User: An arginine on a surface loop of this alpha/beta hydrolase stands out, offering a binder both a positive charge and a long side chain to lean against. These are the target and the starting minibinder.

Target: MTRHIVLVHGAWQGAWAFDAWLPLLRERGWQPHAVDLPGNGWPPLGDAPASLAAYTAHVAGVVEALDEPAVVLGHSGGGITASQVAEALPQRVAALVYLAGMMLPSGLGFGELVQQVQAEQPGRDFSGITPWLQWNADRSASRVPAEGALRCFVHDCAPAAAAQAAALLRPQPESGRAMVNRLTPERFGRVPRFYVECLDDQSVYHPLQARMQQLSPGARRLTLPCGHVPQLAAPQALTDLLLPELEALLP

Starting binder: MTKPEQIREKMKVVLAKANRYGEVRDNNPPDSGDAIREKDSLFMETAALIDQIADIRAGGEVFTN

How does the binder meet that arginine?

Reply: The target's Arg143 forms a salt bridge with Asp55 in the binder's second helix and touches Phe63 in its tail loop. All structures and outcomes here come from computer predictions, not measurements. Substitutions are always in the binder; Trp42 and residues numbered above 100 are the target's.

User: Take R25Q, R57K and F63W. Arg25, in the first helix, has no steady contact, Arg57, in the second, sits near Arg170, and Phe63 lies against Gln134, Trp135, Asn136, Ala141, Ser142, Arg143 and Pro171.

Reply: This mutant is predicted to bind better and becomes the current lead. Trp63 keeps the same neighbours, Lys57 rests against Trp42, and Gln25 stays clear of the target, while Glu61 loses a hydrogen bond to Asn136. A broader ring or less repulsion from Arg170 could explain the gain, but neither is tested alone.

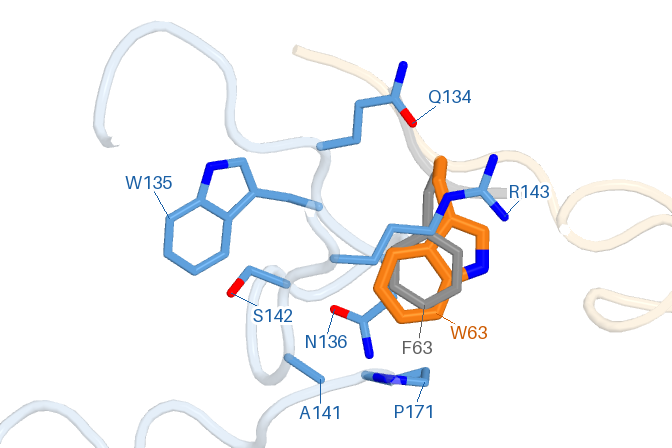
F63W beside Trp135, Arg143 and Pro171, with the old side chain gray, the new one orange and target residues blue. Dashes in these pictures mark polar contacts in a single prediction; the text goes by what most predictions agree on, which may be fewer bonds.

User: What about G60D and W63F? Gly60, in the tail, has no steady partner, and Trp63 covers the patch around Trp135.

Reply: Computed binding is about unchanged, so the lead stays. Phe63 covers that patch too, and Asp60 finds no partner. Asp51 gains a salt bridge to Arg143 and Glu61 regains Asn136, but Asn65 loses its hydrogen bonds to Pro131 and Leu133. Either aromatic ring seems workable.

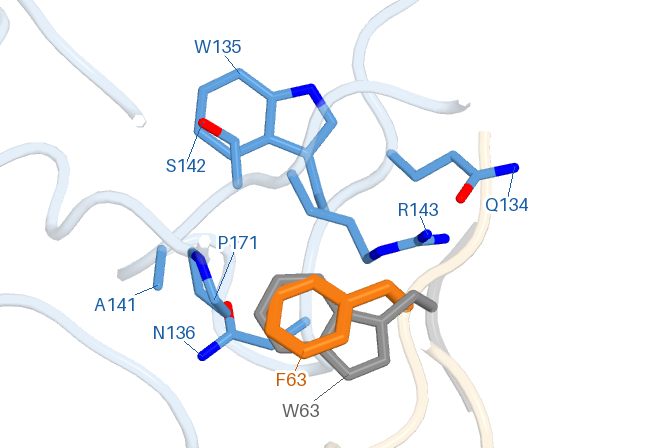
W63F beside Trp135, Arg143 and Pro171.

User: And K57R with E61A? Lys57 leans on Trp42, while Glu61, in the tail, grazes Asn136.

Reply: The pair is predicted to weaken binding and is dropped. Arg57 lies against Arg170, and Ala61 has no steady contact. Bringing like charges together may cost something, as may removing the glutamate.

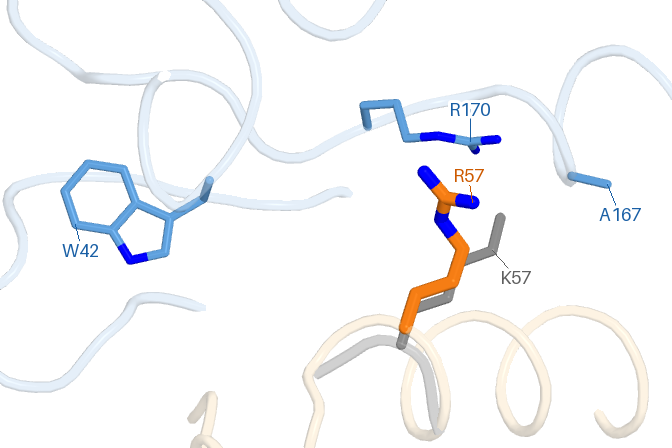
K57R near Trp42, Ala167 and Arg170.

User: How do A47F and A58V fare? Both are in the second helix, where Ala47 sits against Ala146 and Ala58 brushes Trp42 and Arg143.

Reply: Computed binding goes down sharply, and no reliable complex emerges. Larger side chains may hold the helix away from the target, though either could be responsible.

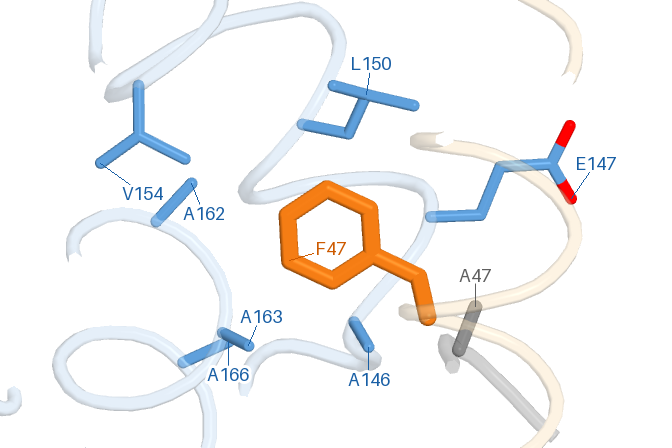
A47F near Ala146, Glu147 and Leu150.

User: Consider D51Q, E61L and N65L. Asp51, in the second helix, touches Pro145 and hydrogen-bonds to the backbone of Ala146. Glu61 skims Asn136, and the terminal Asn65 hydrogen-bonds to the backbone of Pro131 and Leu133.

Reply: This mutant is predicted to bind far worse, with its placement uncertain. Leucine's side chain cannot hydrogen-bond and glutamine is longer than aspartate, so both backbone attachments may suffer.

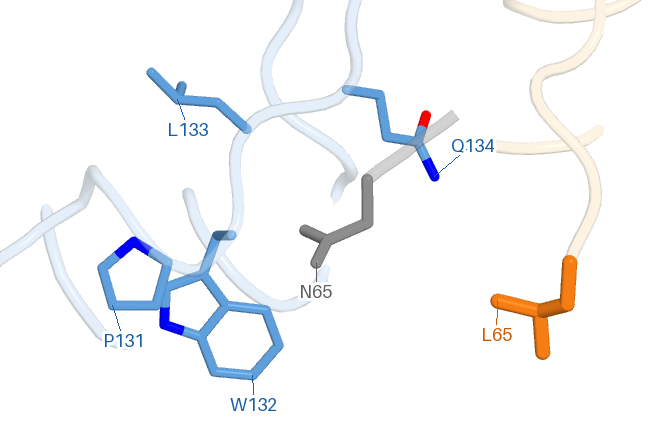
N65L, overlaid on the lead's pose, near Pro131, Trp132 and Leu133.

User: What happens with D55E, A58T and W63F? Asp55 pairs with Arg143, Ala58 lightly touches it, and Trp63 lies against its loop.

Reply: Computed binding goes down, and the model gives no trustworthy arrangement. Since phenylalanine is tolerated earlier, suspicion falls on the longer acid or the branched threonine.

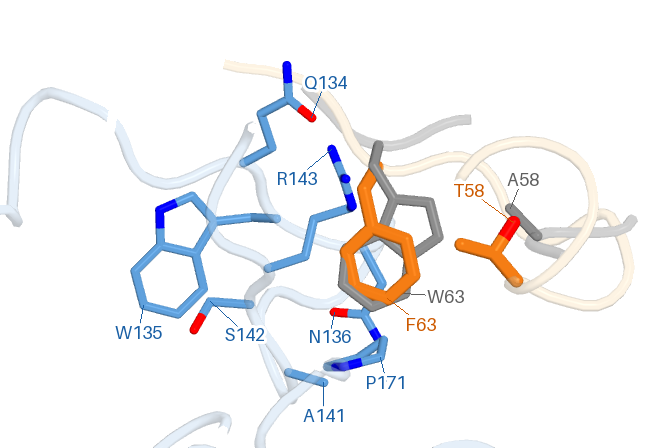
W63F and A58T, with Trp135, Asn136 and Arg143.

User: Suppose D55E comes with A54L. Besides Asp55's salt bridge, this involves Ala54, which touches Trp42 and hydrogen-bonds to Arg143 through its backbone.

Reply: That is predicted to weaken binding. Leu54 only grazes its surroundings, including Trp42, Ala166 and Leu169, and Glu55 loses the salt bridge. New contacts from the binder's Leu42 to Pro159 and Ala47 to Glu147 apparently fail to compensate for a looser hold on Arg143.

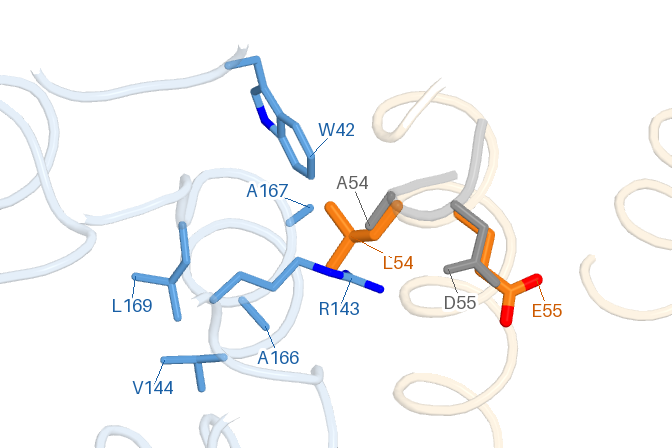
A54L and D55E among Trp42, Arg143, Ala166 and Leu169.

User: What of I50V, D51S and A54V, along the second helix? Ile50 nestles against Ala146, Ala163, Ala166 and Ala167, Asp51 holds Ala146's backbone, and Ala54 meets Trp42 and Arg143.

Reply: The mutant is predicted to bind much worse and has no dependable pose. Valine may underfill the alanine-lined surface, and serine may not reach the backbone, but the effects cannot be separated.

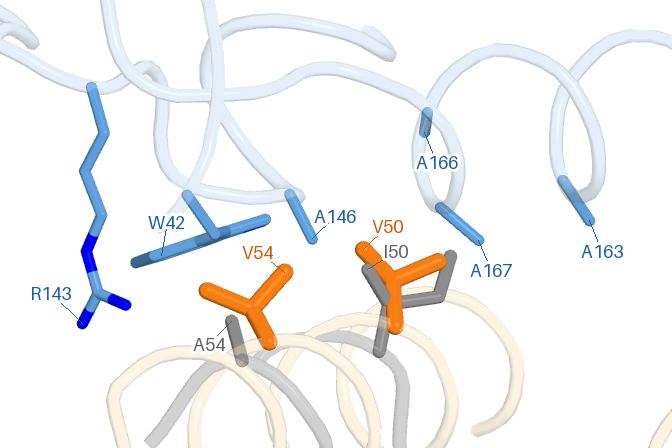
I50V and A54V near Trp42, Ala146, Ala163 and Ala166.

User: How about A54K with D55E? Again, Ala54 touches Trp42, and both old residues engage Arg143.

Reply: Computed binding holds about level, and the lead stands. Lys54 hydrogen-bonds to the backbone of Ala166 and Leu169 and touches Ala167, while Glu55 keeps the salt bridge. The binder's Tyr21 and Lys39 reach Pro159 and Ala47 meets Glu147, but Lys57 leaves Trp42. Only position 54 differs from the leucine mutant, so lysine appears to suit it better, perhaps because its amine can bond to backbone carbonyls.

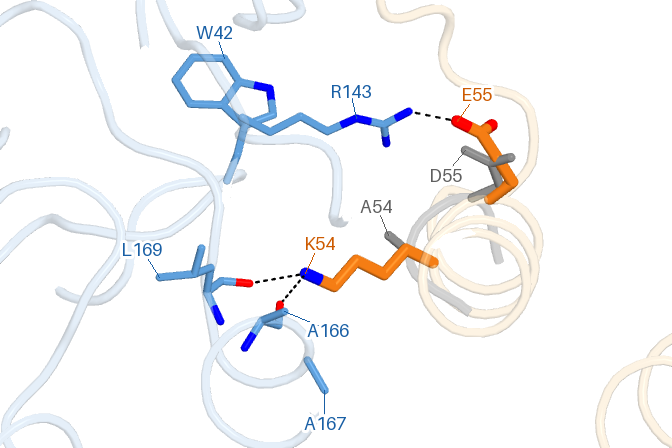
A54K and D55E among Arg143, Ala166, Ala167 and Leu169.

User: Take F43L, K57R and A58S. In the lead, Phe43 of the second helix lies against Glu147, Leu150 and Arg151, Lys57 touches Trp42, and Ala58 skims Trp42 and Arg143.

Reply: Predicted binding hardly moves, so none is kept. Leu43 meets Pro159, Arg57 rests on Trp42, and Ser58 hydrogen-bonds to Arg143. Lys39 gains Pro159 while Ile50 loses Ala163. Arginine at 57 thus seems acceptable in some settings, though gains and losses could be cancelling.

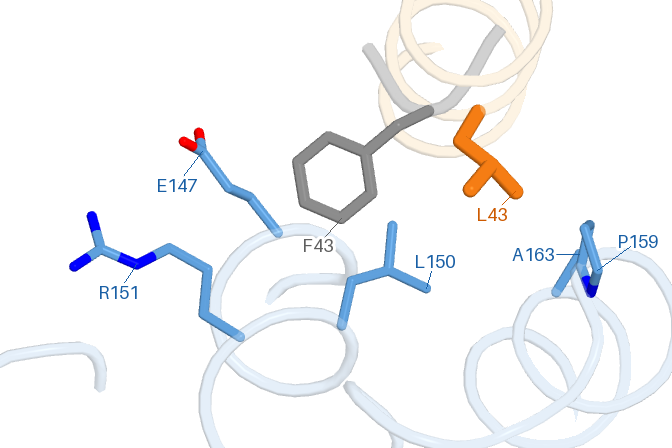
F43L near Glu147, Leu150, Arg151 and Pro159.

User: And D55E, T64P and N65D? Asp55 pairs with Arg143, Thr64 in the tail shares a backbone hydrogen bond with Trp135, and Asn65 binds Pro131 and Leu133.

Reply: Computed binding drops steeply, leaving the pose unresolved. Proline lacks a backbone NH, and aspartate lacks asparagine's side-chain donor, so the tail may lose its grip.

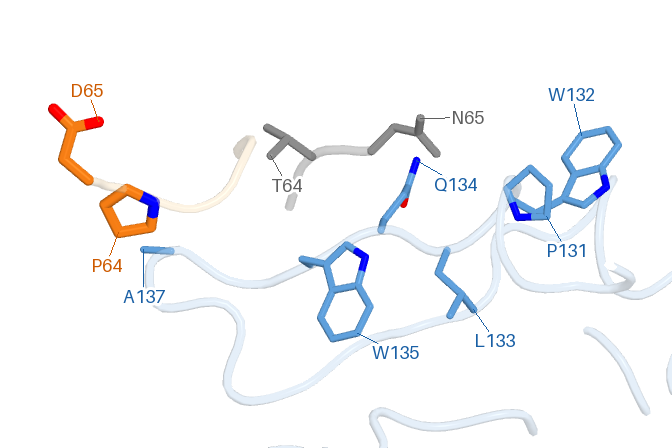
N65D and T64P, overlaid on the lead's pose, near Pro131, Leu133 and Trp135.

User: What do A54E, W63Q and N65L do? Ala54 adjoins Trp42, Trp63 spans the patch from Trp135 to Pro171, and Asn65 holds the target's backbone.

Reply: They are predicted to weaken binding greatly, and no convincing complex forms. Losing both the ring and the terminal amide plausibly frees the tail; glutamate might also sit poorly near backbone carbonyls.

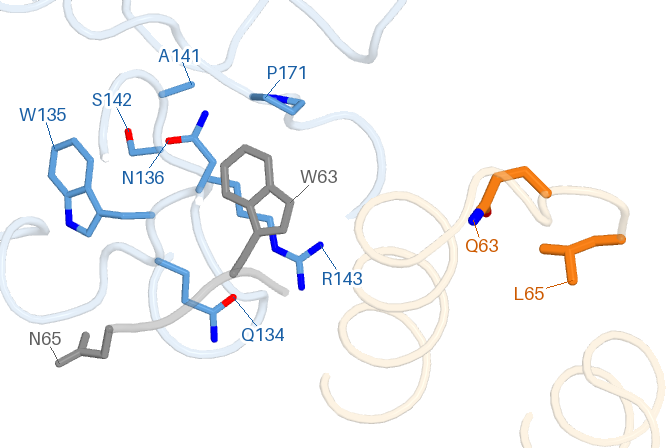
W63Q and N65L, overlaid on the lead's pose, with Trp135, Arg143 and Pro171.

User: Consider I50L, A54T and E61S. Ile50 sits among the target's alanines, Ala54 meets Trp42 and Arg143, and Glu61 brushes Asn136.

Reply: Computed binding falls a long way, without a reliable pose. Leucine branches differently from isoleucine, and threonine adds bulk beside the helix backbone, so a poorer fit is possible at either position.

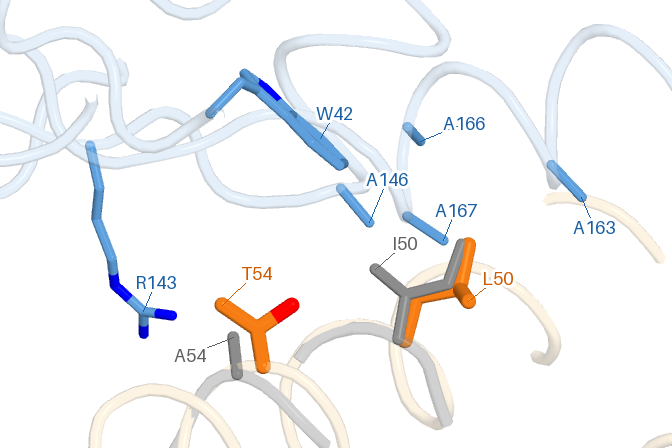
I50L and A54T near Trp42, Ala146, Ala166 and Ala167.

User: What about D55E, A58V and T64Y? Asp55 and Ala58 are beside Arg143, and Thr64 bonds to Trp135.

Reply: This mutant is predicted to bind far worse, and its position is uncertain. Tyrosine can still make a backbone hydrogen bond, so the old contacts offer no clear explanation. Valine at 58 recurs from an earlier large drop.

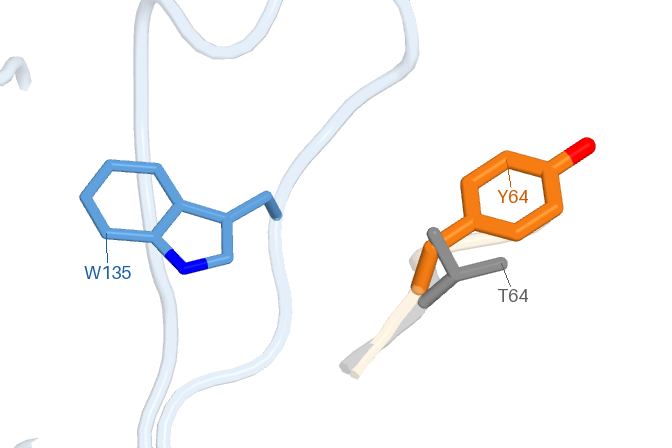
T64Y beside Trp135.

User: How do F43Y, D55N and E61D compare? Phe43 touches Glu147, Leu150 and Arg151, Asp55 pairs with Arg143, and Glu61 grazes Asn136.

Reply: Computed binding goes down, with no secure placement. Neutral asparagine cannot form the salt bridge, a plausible cost, though the other substitutions may contribute.

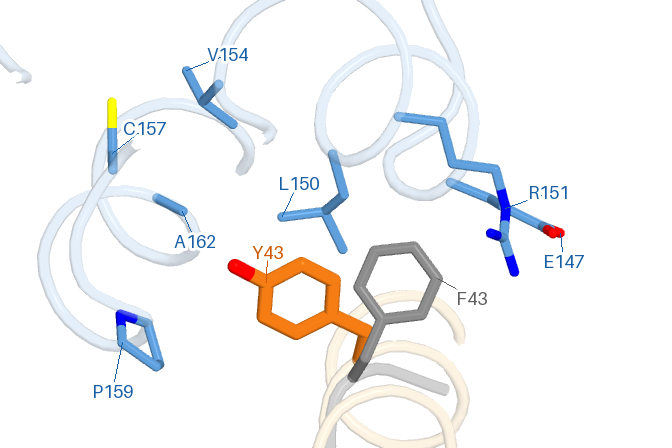
F43Y near Glu147, Leu150, Arg151 and Pro159.

User: And F43Y with A58D and W63I? Phe43 lies by Leu150, Ala58 by Trp42, and Trp63 across the loop patch.

Reply: Predicted binding weakens drastically, and the pose is unreliable. Isoleucine is hydrophobic but lacks a broad, flat face, which this patch may need. Tyrosine and aspartate could share the blame.

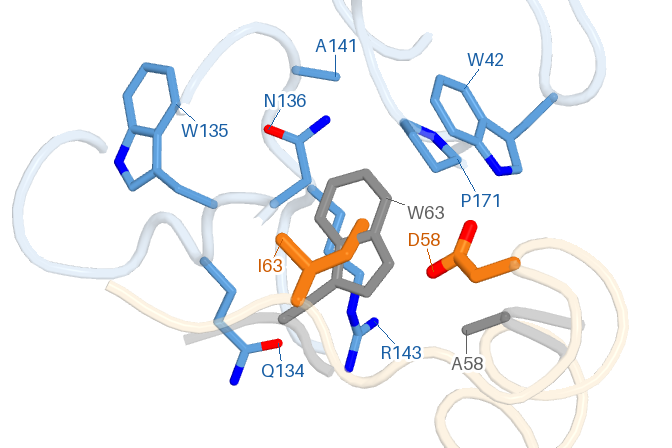
W63I and A58D, with Trp42, Trp135, Arg143 and Pro171.

User: Take A58V with N65L. Ala58 lightly meets Trp42 and Arg143, and Asn65 bonds to Pro131 and Leu133.

Reply: The pair is predicted to bind much worse, again without a credible complex. Crowding at 58 and lost hydrogen bonds at 65 are both plausible. Each substitution accompanies a large drop wherever it appears, but never appears alone.

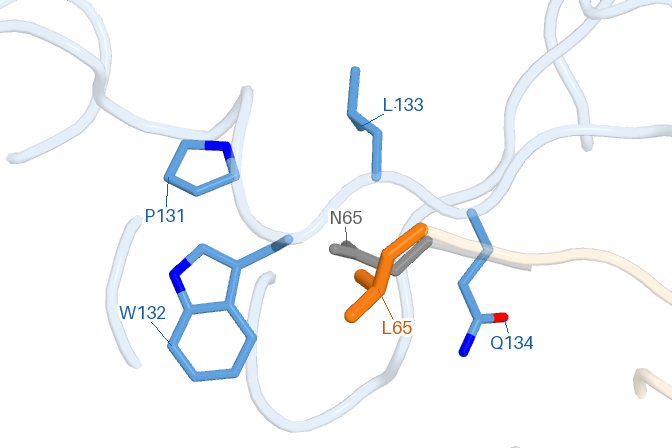
N65L near Pro131, Trp132 and Leu133.

User: What about F43L with T46I? Phe43 lies against Glu147, Leu150 and Arg151, and Thr46, a helical turn along, brushes Ala163.

Reply: These are predicted to strengthen binding greatly, and the mutant becomes the current lead. Leu43 only skims the old neighbours, and Ile46 lightly touches Leu150 and Ala163. Lys57 leaves Trp42, but the first helix gains contacts: Met11 with Ala167, Leu15 with Gln164 and Ala18 with Pro159. A smaller residue at 43 and a nonpolar one at 46 may let both helices settle against the target. F43L brings no gain in its earlier combination, which points to Ile46 or the pairing without proving either.

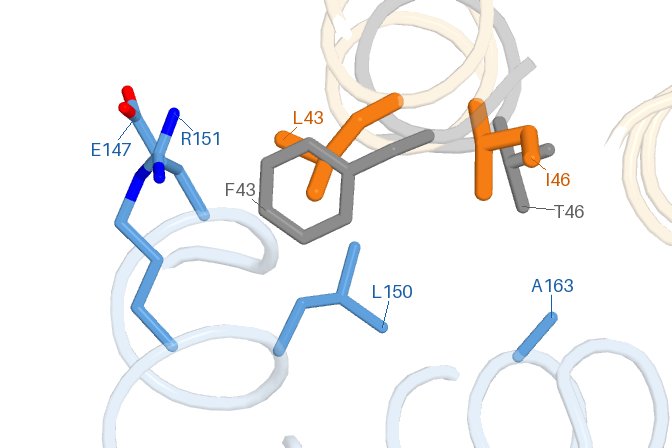
F43L and T46I near Glu147, Leu150, Arg151 and Ala163.

User: Which design comes out best overall?

Reply: That one, carrying R25Q, F43L, T46I, R57K and F63W. It is predicted to bind far better than the start, with a confidently modelled interface.

Final binder: MTKPEQIREKMKVVLAKANRYGEVQDNNPPDSGDAIREKDSLLMEIAALIDQIADIKAGGEVWTN

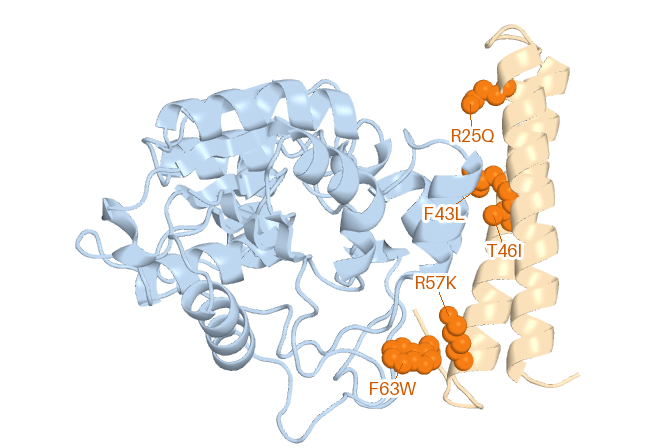
The final complex, with the target pale blue, the binder pale orange and side chains that differ from the start as orange spheres.

User: What does this target want from a binder?

Reply: The predictions favor a close, largely nonpolar fit against the target's helices: small Ala47 by Ala146, Ile50 among the alanines, Leu43 paired with Ile46, and Met11, Leu15, Ala18 and Tyr21 along the stretch from Pro159 to Ala167. They also favor Asp51 bonding to Ala146's backbone and an acid at 55 for Arg143. In the tail, they favor an aromatic ring at 63, Thr64's backbone bond to Trp135, and Asn65 reaching the backbone from Pro131 to Leu133.

Position 54 appears to accept alanine or lysine, and 58 alanine or serine. Avoid bulk at 47, branched residues at 54 or 58, replacing Ile50 or Asp51, a non-aromatic residue at 63, proline at 64 and loss of the amide at 65. These cautions rest on combined substitutions, so each is an inference.